# Interface edits in a nanobody against the TRIM9 fibronectin type-III domain

The target is the fibronectin type-III domain of human E3 ubiquitin-protein ligase TRIM9.

Target sequence: VPATPILQLEECCTHNNSATLSWKQPPLSTVPADGYILELDDGNGGQFREVYVGKETMCTVDGLHFNSTYNARVKAFNKTGVSPYSKTLVLQTSEV

Starting nanobody (both chains are numbered sequentially): QVQLQESGGGLVQPGGSLRLSCAASGFSFDYDYMYWVRQAPEKGLEWVSTINDDGDLMYYKDSVKGRFTVSRDNAKNTLYLQMNSLKPEDAAQYYCAKESGGKISYGGSYPSRGQGTQVTVSS

Predicted complex (target, then binder):
């Protein structure tokens, strides 16, 4: 089972309708990940849903509502299983 | 140019089976993770399954695990979804999609996806 990845916001690349998130395995991790599951809530503090499932360690999510708060979390997977979720990251889209 | 074309949908009874195919061209299919997603009427796009580039790692949404099997044939540039024990809640337009380079639209869009194939489960 991979280690829980560390989720970060790329502030340079977060705008009024998009956000760029990146993640990485912790330092000294020895268990490789084959992929990651990024989840975002629906902007109303409700339910998380999978917005990216794949091998990349960075994702730009567009189509977000402006001036809105979203929560994000990520977990890693390999053939042996799925890690716990990262700490929840709060992001804010800018005004139009 | 990336082209993805789904086929194999149809009408089945609950408990029935279908095998979807996705013909791919215009990219290096054997280097990309591939995806199945689906969209039911009046609902957003829902992720169903992911398969790695070699076809030896498959991951499924919990509600289809054990019933659906994703596979790929890299020599034929084709992705498959075997759907068994179909339920009315599986009825949807099914799309294959390729890795987006880490760019997606909220609401479940995968920008590189086909036109879809309809699966209908009558009860």
């Amino acid at each position: 089972v991979p280690a829980t990845p560390i989720l970060q916001l790329e502030e340079c690349c977060t705008h009024n309708n998009s956000a760029t998130l990146s993640w990485k395995q912790p330092p000294l991790s020895t268990v490789p990940a084959d992929g990651y599951i990024l989840e975002l809530d629906d902007g109303n503090g409700g339910q998380f849903r999978e917005v990216y499932v794949g091998k990349e360690t960075m994702c730009t999510v567009d189509g977000l509502h402006f001036n809105s708060t979203y929560n994000a979390r990520v977990k890693a997977f390999n053939k042996t299983g799925v890690s716990p979720y990262s700490k929840t990251l709060v992001l804010q889209t800018s005004e139009v | 140019q990336v082209q993805l074309q789904e086929s194999g949908g149809g009408l089945v009874q609950p408990g029935g089976s279908l095998r979807l195919s996705c013909a791919a061209s215009g990219f290096s299919f054997d280097y990309d993770y591939m995806y199945w997603v689906r969209q039911a009427p009046e609902k957003g796009l829902e992720w169903v399954s992911t398969i790695n580039d070699d076809g030896d790692l498959m991951y499924y949404k919990d509600s289809v695990k054990g019933r659906f099997t994703v596979s790929r044939d890299n020599a034929k540039n084709t992705l498959y979804l075997q759907m068994n024990s179909l339920k009315p809640e599986d009825a949807a337009q099914y799309y294959c999609a390729k890795e987006s380079g880490g760019k997606i639209s909220y609401g479940g869009s995968y920008p590189s996806r086909g036109q879809g194939t309809q699966v209908t489960v009558s009860s």

All structures and binding effects described here are predicted by computation, and none has been measured.

## 1. Leu57Phe

Leu57Phe ranks worse than the starting nanobody, which remains the working design. Binder Leu57, in CDR2, rests against target Asp34, Phe77 and Lys79. The mutant has no reliably modelled binding position, so its contacts are unknown. A rigid ring may fit this site less well than the smaller, branched leucine.

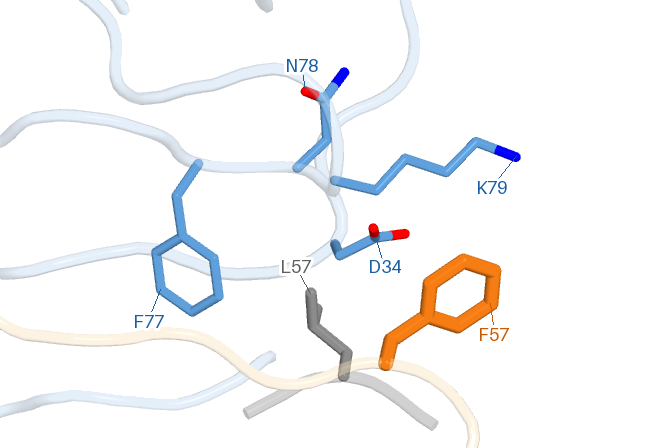
Leu57Phe, with the old side chain in gray, the new one in orange and target Asp34, Phe77, Asn78 and Lys79 in blue. These views use one predicted model apiece and draw its polar contacts as dashes; the description keeps to bonds found in a majority of the models.

## 2. Leu57Trp

The predicted effect of Leu57Trp is negative, and leucine stays. Tryptophan could in principle stack with target Phe77, but no dependable complex emerges. Both aromatic replacements fall behind, which suggests limited room between target Asp34 and Lys79.

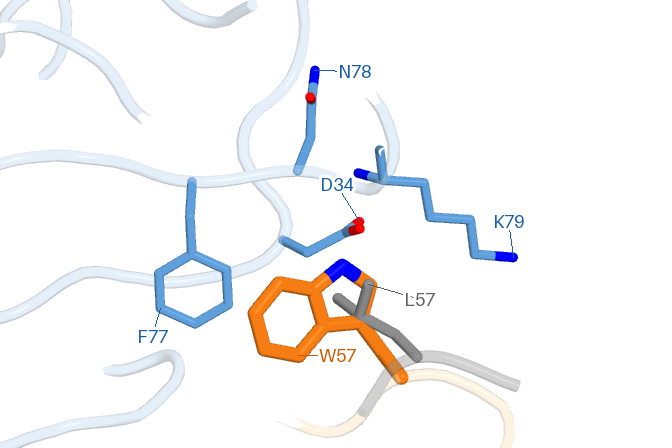
Leu57Trp beside target Asp34, Phe77, Asn78 and Lys79.

## 3. Tyr33Asn

Tyr33Asn comes out behind in the prediction and is dropped. In CDR1, binder Tyr33 hydrogen-bonds to the backbone of target Asp34 and lies against target Gly54 and Lys55. The mutant's placement is uncertain. Asparagine can still form hydrogen bonds, but probably cannot cover this surface as a ring does.

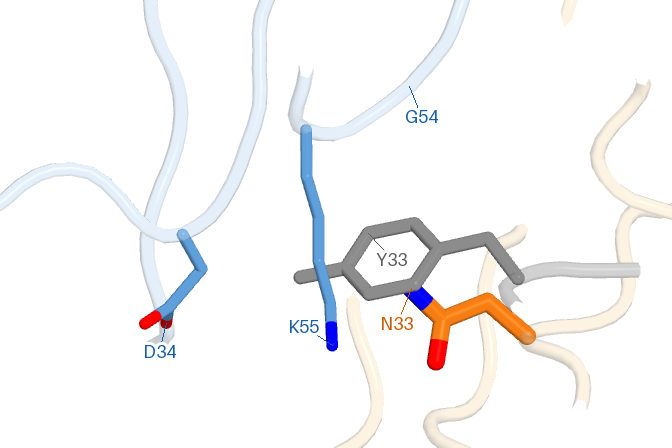
Tyr33Asn with target Asp34, Gly54 and Lys55.

## 4. Tyr35Asp/Ser105Leu

Tyr35Asp/Ser105Leu ranks about level with the working design and is not adopted. Binder Tyr35, in CDR1, contacts target Val53 and hydrogen-bonds to its backbone, whereas the shorter Asp35 only grazes it. In CDR3, Ser105 hydrogen-bonds to target Asp62, while Leu105 simply leans against that residue. Either both hydrogen bonds are dispensable or the two edits offset each other.

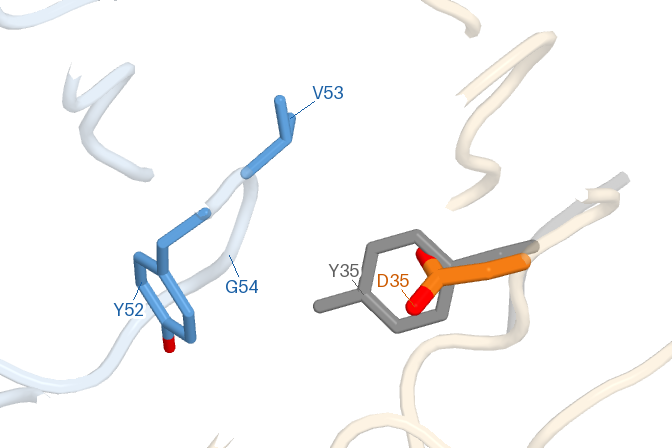
Tyr35Asp near target Tyr52, Val53 and Gly54.

## 5. Tyr33Lys/Thr50Pro

Tyr33Lys/Thr50Pro ranks worse, leaving the working design unchanged. The edits replace the ring next to target Lys55 and a CDR2 threonine that touches target Val53. The new contacts cannot be assigned with confidence. Lysine may be repelled by target Lys55, and proline may distort the binder's backbone, but their effects are not separated.

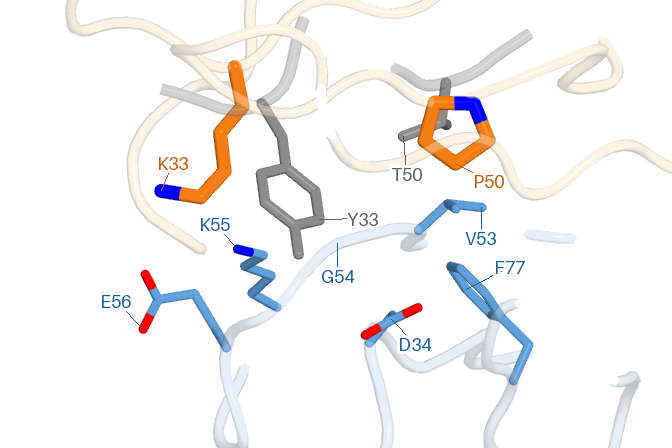
Tyr33Lys/Thr50Pro among target Asp34, Val53, Gly54 and Lys55.

## 6. Gly102Leu/Tyr106Ser

The predicted effect of Gly102Leu/Tyr106Ser is strongly negative, and neither CDR3 edit is kept. Binder Gly102 and Tyr106 form backbone-to-backbone hydrogen bonds with target Thr60 and Asp62, respectively. Tyr106 also nestles against target Leu40, Val51 and Leu64 and hydrogen-bonds to the backbone of target Asp41 and Asp42. The mutant yields no trustworthy arrangement. Serine is probably too small for this hydrophobic patch, although Leu102 may share the cost.

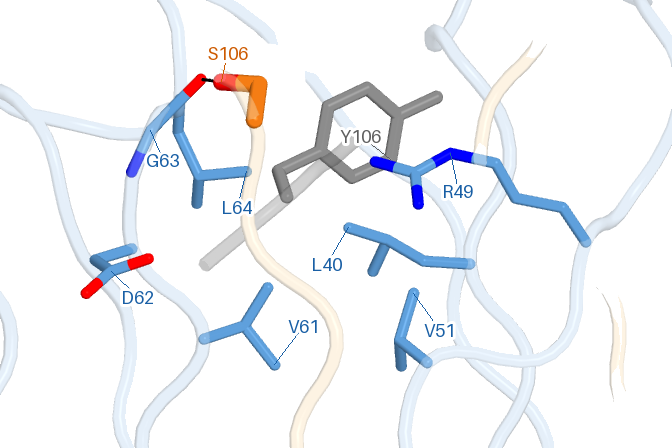
Tyr106Ser with target Leu40, Arg49, Val51, Asp62 and Leu64.

## 7. Gly102Ser/Tyr106Pro

Gly102Ser/Tyr106Pro comes out behind in the prediction and is set aside. How this mutant would sit on the target is unclear. Proline lacks both the tyrosine ring and a backbone NH, so it could disturb the hydrophobic contacts and the pairing with target Asp62. The contribution of Ser102 is unresolved.

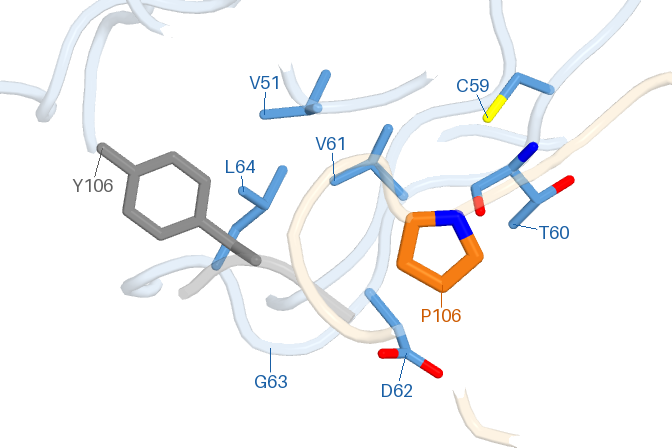
Tyr106Pro, superimposed on the earlier design's pose, with target Val51, Val61, Asp62 and Leu64.

## 8. Tyr33Trp/Ile104Gln

Tyr33Trp/Ile104Gln ranks better and becomes the working design. Binder Trp33 gives up the hydrogen bond to target Asp34, but still covers target Gly54 and Lys55 and now reaches Phe77. In CDR3, Gln104 retains isoleucine's backbone bonds to target Thr60 and Asp62 and its contacts with Val51, Tyr52 and Cys59, while losing Val61.

Elsewhere, binder Asp56 settles against target Lys79, and binder Glu99 no longer rests on target Tyr52. The broader aromatic surface of tryptophan is a plausible source of the gain, but neither edit is tested alone.

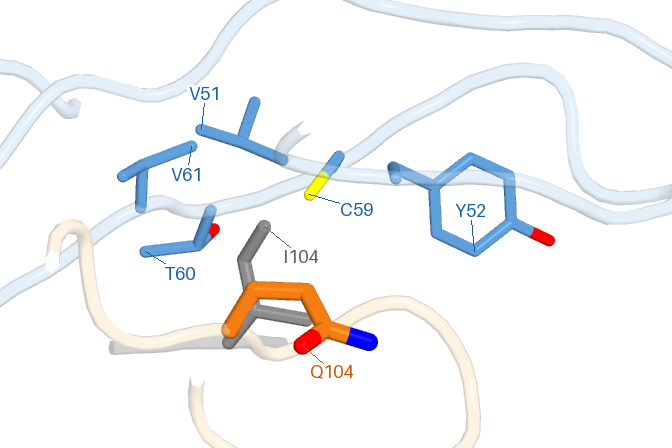
Ile104Gln beside target Val51, Tyr52, Cys59, Thr60 and Val61.

## 9. Trp33Leu/Gly107Ser

Trp33Leu/Gly107Ser falls far behind in the prediction and is discarded. Binder Trp33 spans target Gly54, Lys55 and Phe77, whereas Gly107 in CDR3 only brushes target Arg49. No reliable geometry is obtained for the mutant. Leucine may cover too little surface, or the loop may need the backbone freedom of glycine.

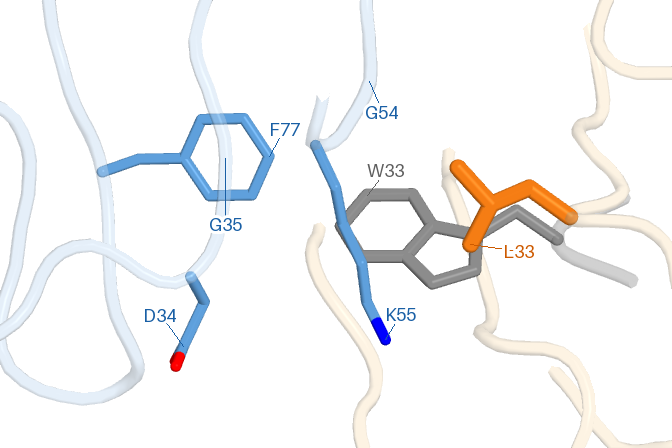
Trp33Leu with target Asp34, Gly54, Lys55 and Phe77.

## 10. Gly102Asn/Gln104Val

The predicted effect of Gly102Asn/Gln104Val is positive, and both edits enter the working design. Binder Asn102 keeps the backbone bond to target Thr60, adds contacts with target Glu56 and Met58, and hydrogen-bonds to the Met58 backbone. Binder Val104 preserves its backbone pairing and touches target Val51, Cys59 and Val61, though no longer Tyr52.

Asparagine appears to extend the interface along the target strand. Valine favors extended backbones and plausibly suits these nonpolar neighbors. The gain belongs to the pair.

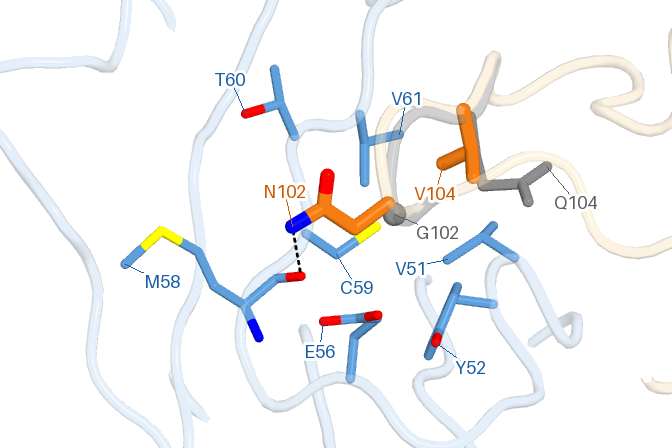
Gly102Asn/Gln104Val with target Val51, Glu56, Met58, Cys59, Thr60 and Val61.

## 11. Tyr59Trp/Tyr106Lys

Tyr59Trp/Tyr106Lys ranks far worse and is not carried forward. In the working design, CDR2 Tyr59 contacts target Ile37, Phe77 and Val82 and hydrogen-bonds to Lys75. Binder Tyr106 lies among target Leu40, Asp42, Arg49, Val51 and Leu64. The mutant cannot be placed with confidence. Lysine would bring a positive charge to a largely hydrophobic site near an arginine, and tryptophan may crowd its neighbors. Either could explain the loss.

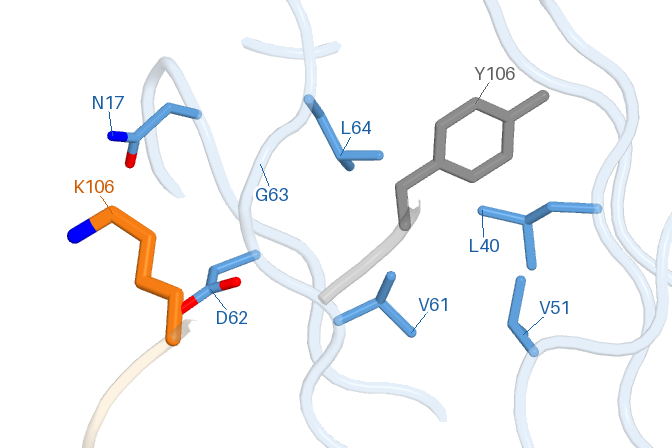
Tyr106Lys, overlaid on the earlier design's pose, with target Leu40, Val51, Asp62 and Leu64.

## 12. Tyr59Thr

Tyr59Thr comes out far ahead in the prediction and joins the working design. Binder Thr59 touches only target Phe77, giving up Ile37, Val82 and the hydrogen bond to Lys75. Two framework contacts appear instead: binder Trp47 meets target Ile37, and the binder's own Asp62 forms a salt bridge with target Lys75.

This single edit accounts for the gain, even though the edited residue touches less of the target. A reasonable inference is that the smaller side chain lets the framework reach partners that tyrosine had occupied.

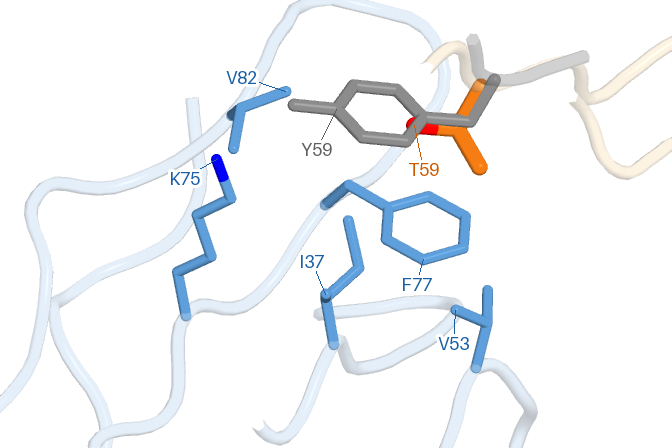
Tyr59Thr near target Ile37, Lys75, Phe77 and Val82.

## 13. Thr59Tyr/Asn102Gly

The double reversion Thr59Tyr/Asn102Gly has a strongly negative predicted effect, so the working design stands. Binder Tyr59 recovers its former contacts, and the framework contacts with target Ile37 and Lys75 disappear. Binder Gly102 keeps only its backbone bond to target Thr60.

A hydrogen bond from binder Glu99 to target Tyr52 and a contact between binder Tyr106 and target Tyr70 are gained but do not compensate. The result fits competition between Tyr59 and the framework, with a possible further cost from losing asparagine.

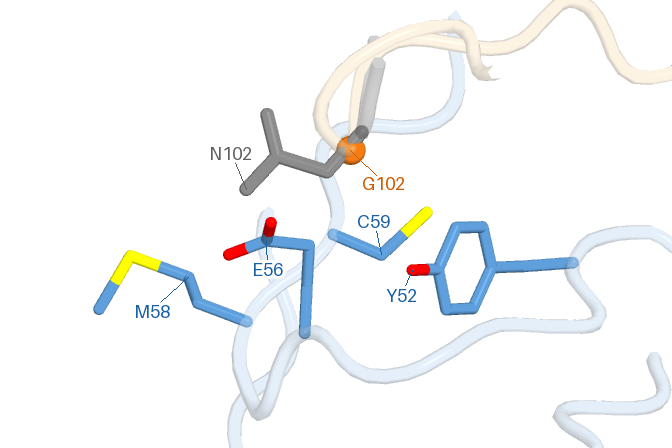
Asn102Gly with target Tyr52, Glu56, Met58 and Cys59.

## 14. Glu99Asp/Asn102Gly

Glu99Asp/Asn102Gly ranks worse and is dropped. In CDR3, Glu99 makes only glancing contact with target Lys55, and the shorter Asp99 has no consistent partner. Glycine again forfeits the contacts with target Glu56 and Met58, and binder Tyr106 loses target Val51. Because Thr59 is retained, this mutant strengthens the case for Asn102, although an effect of Glu99Asp cannot be excluded.

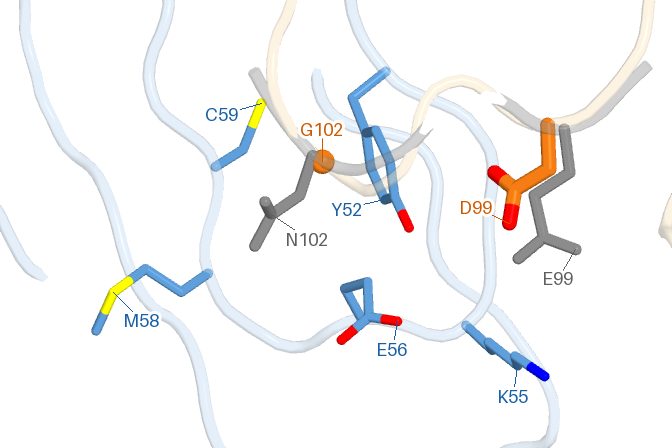
Glu99Asp/Asn102Gly beside target Tyr52, Lys55, Glu56 and Met58.

## 15. Asn102Asp

For Asn102Asp the predicted effect is negative, and asparagine is retained. Binder Asp102 keeps the backbone bond to target Thr60 but loses target Glu56 and Met58. Binder Val104 regains a contact with target Val51 that had lapsed in the working design.

Aspartate resembles asparagine in size, so the loss probably reflects chemistry. Its carboxylate cannot donate a hydrogen bond to the Met58 backbone and may be repelled by target Glu56.

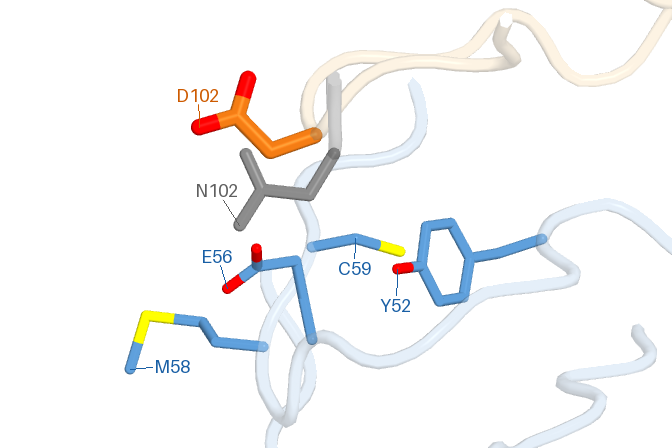
Asn102Asp near target Tyr52, Glu56, Met58 and Cys59.

## 16. Trp33Leu/Val104Phe

Trp33Leu/Val104Phe comes out far behind in the prediction, and neither edit is kept. Binder Val104 sits against target Cys59 and Val61 within the paired backbone segment, where phenylalanine may be too bulky. Leucine again removes the binder ring that reaches target Phe77. The modelled complex is too uncertain to distinguish these explanations. Both mutants containing Trp33Leu rank far worse, but each carries a second edit.

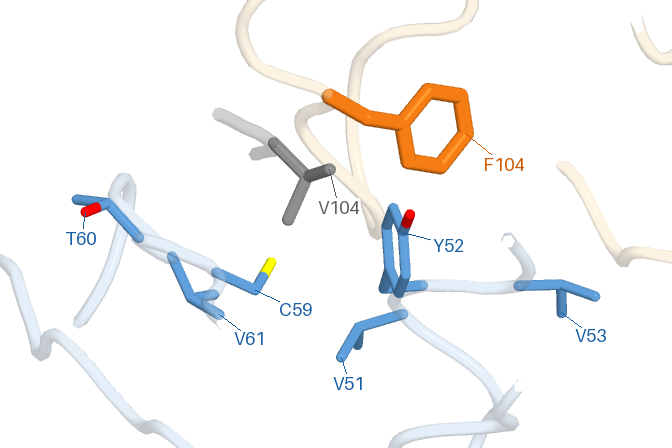
Val104Phe, placed on the earlier design's pose, with target Val51, Tyr52, Cys59 and Val61.

## Final design and target preferences

The best design is mutant 12, which carries Tyr33Trp/Tyr59Thr/Gly102Asn/Ile104Val relative to the starting nanobody. It ranks far better than the start, and its interface is predicted with confidence.

Final sequence: QVQLQESGGGLVQPGGSLRLSCAASGFSFDYDWMYWVRQAPEKGLEWVSTINDDGDLMTYKDSVKGRFTVSRDNAKNTLYLQMNSLKPEDAAQYYCAKESGNKVSYGGSYPSRGQGTQVTVSS

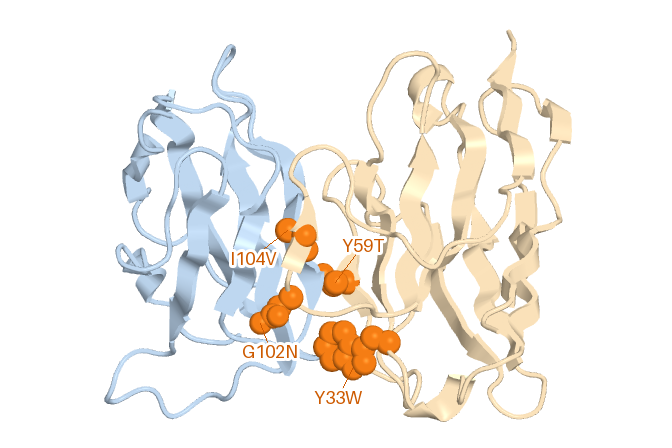
The whole final complex, with the target in pale blue, the binder in pale orange and side chains that differ from the start as orange spheres.

The predictions favor a CDR3 whose backbone pairs with target Thr60 and Asp62 through binder positions 102, 104 and 106. The preferred combination has a neutral amide at 102 to bond with the target Met58 backbone, a compact valine at 104, and tyrosine at 106 against target Leu40, Val51 and Leu64. The evidence for positions 104 and 106 comes only from paired edits.

Around target Phe77, the predictions favor a broad aromatic side chain at binder position 33, leucine at 57 and a small residue such as threonine at 59. The last appears to make room for the framework, where binder Trp47 contacts target Ile37 and binder Asp62 pairs with target Lys75. Further salt bridges join binder Lys61 to target Glu50 and binder Asp56 to target Lys79, although none of these charged positions is edited. Binder positions 35 and 105 tolerate the one joint change tried.

Single edits argue against phenylalanine or tryptophan at binder position 57, asparagine at 33, tyrosine at 59 and a negative charge at 102. With less certainty, paired edits suggest avoiding lysine or leucine at 33, proline at 50, a bulky ring at 104 and loss of the tyrosine at 106.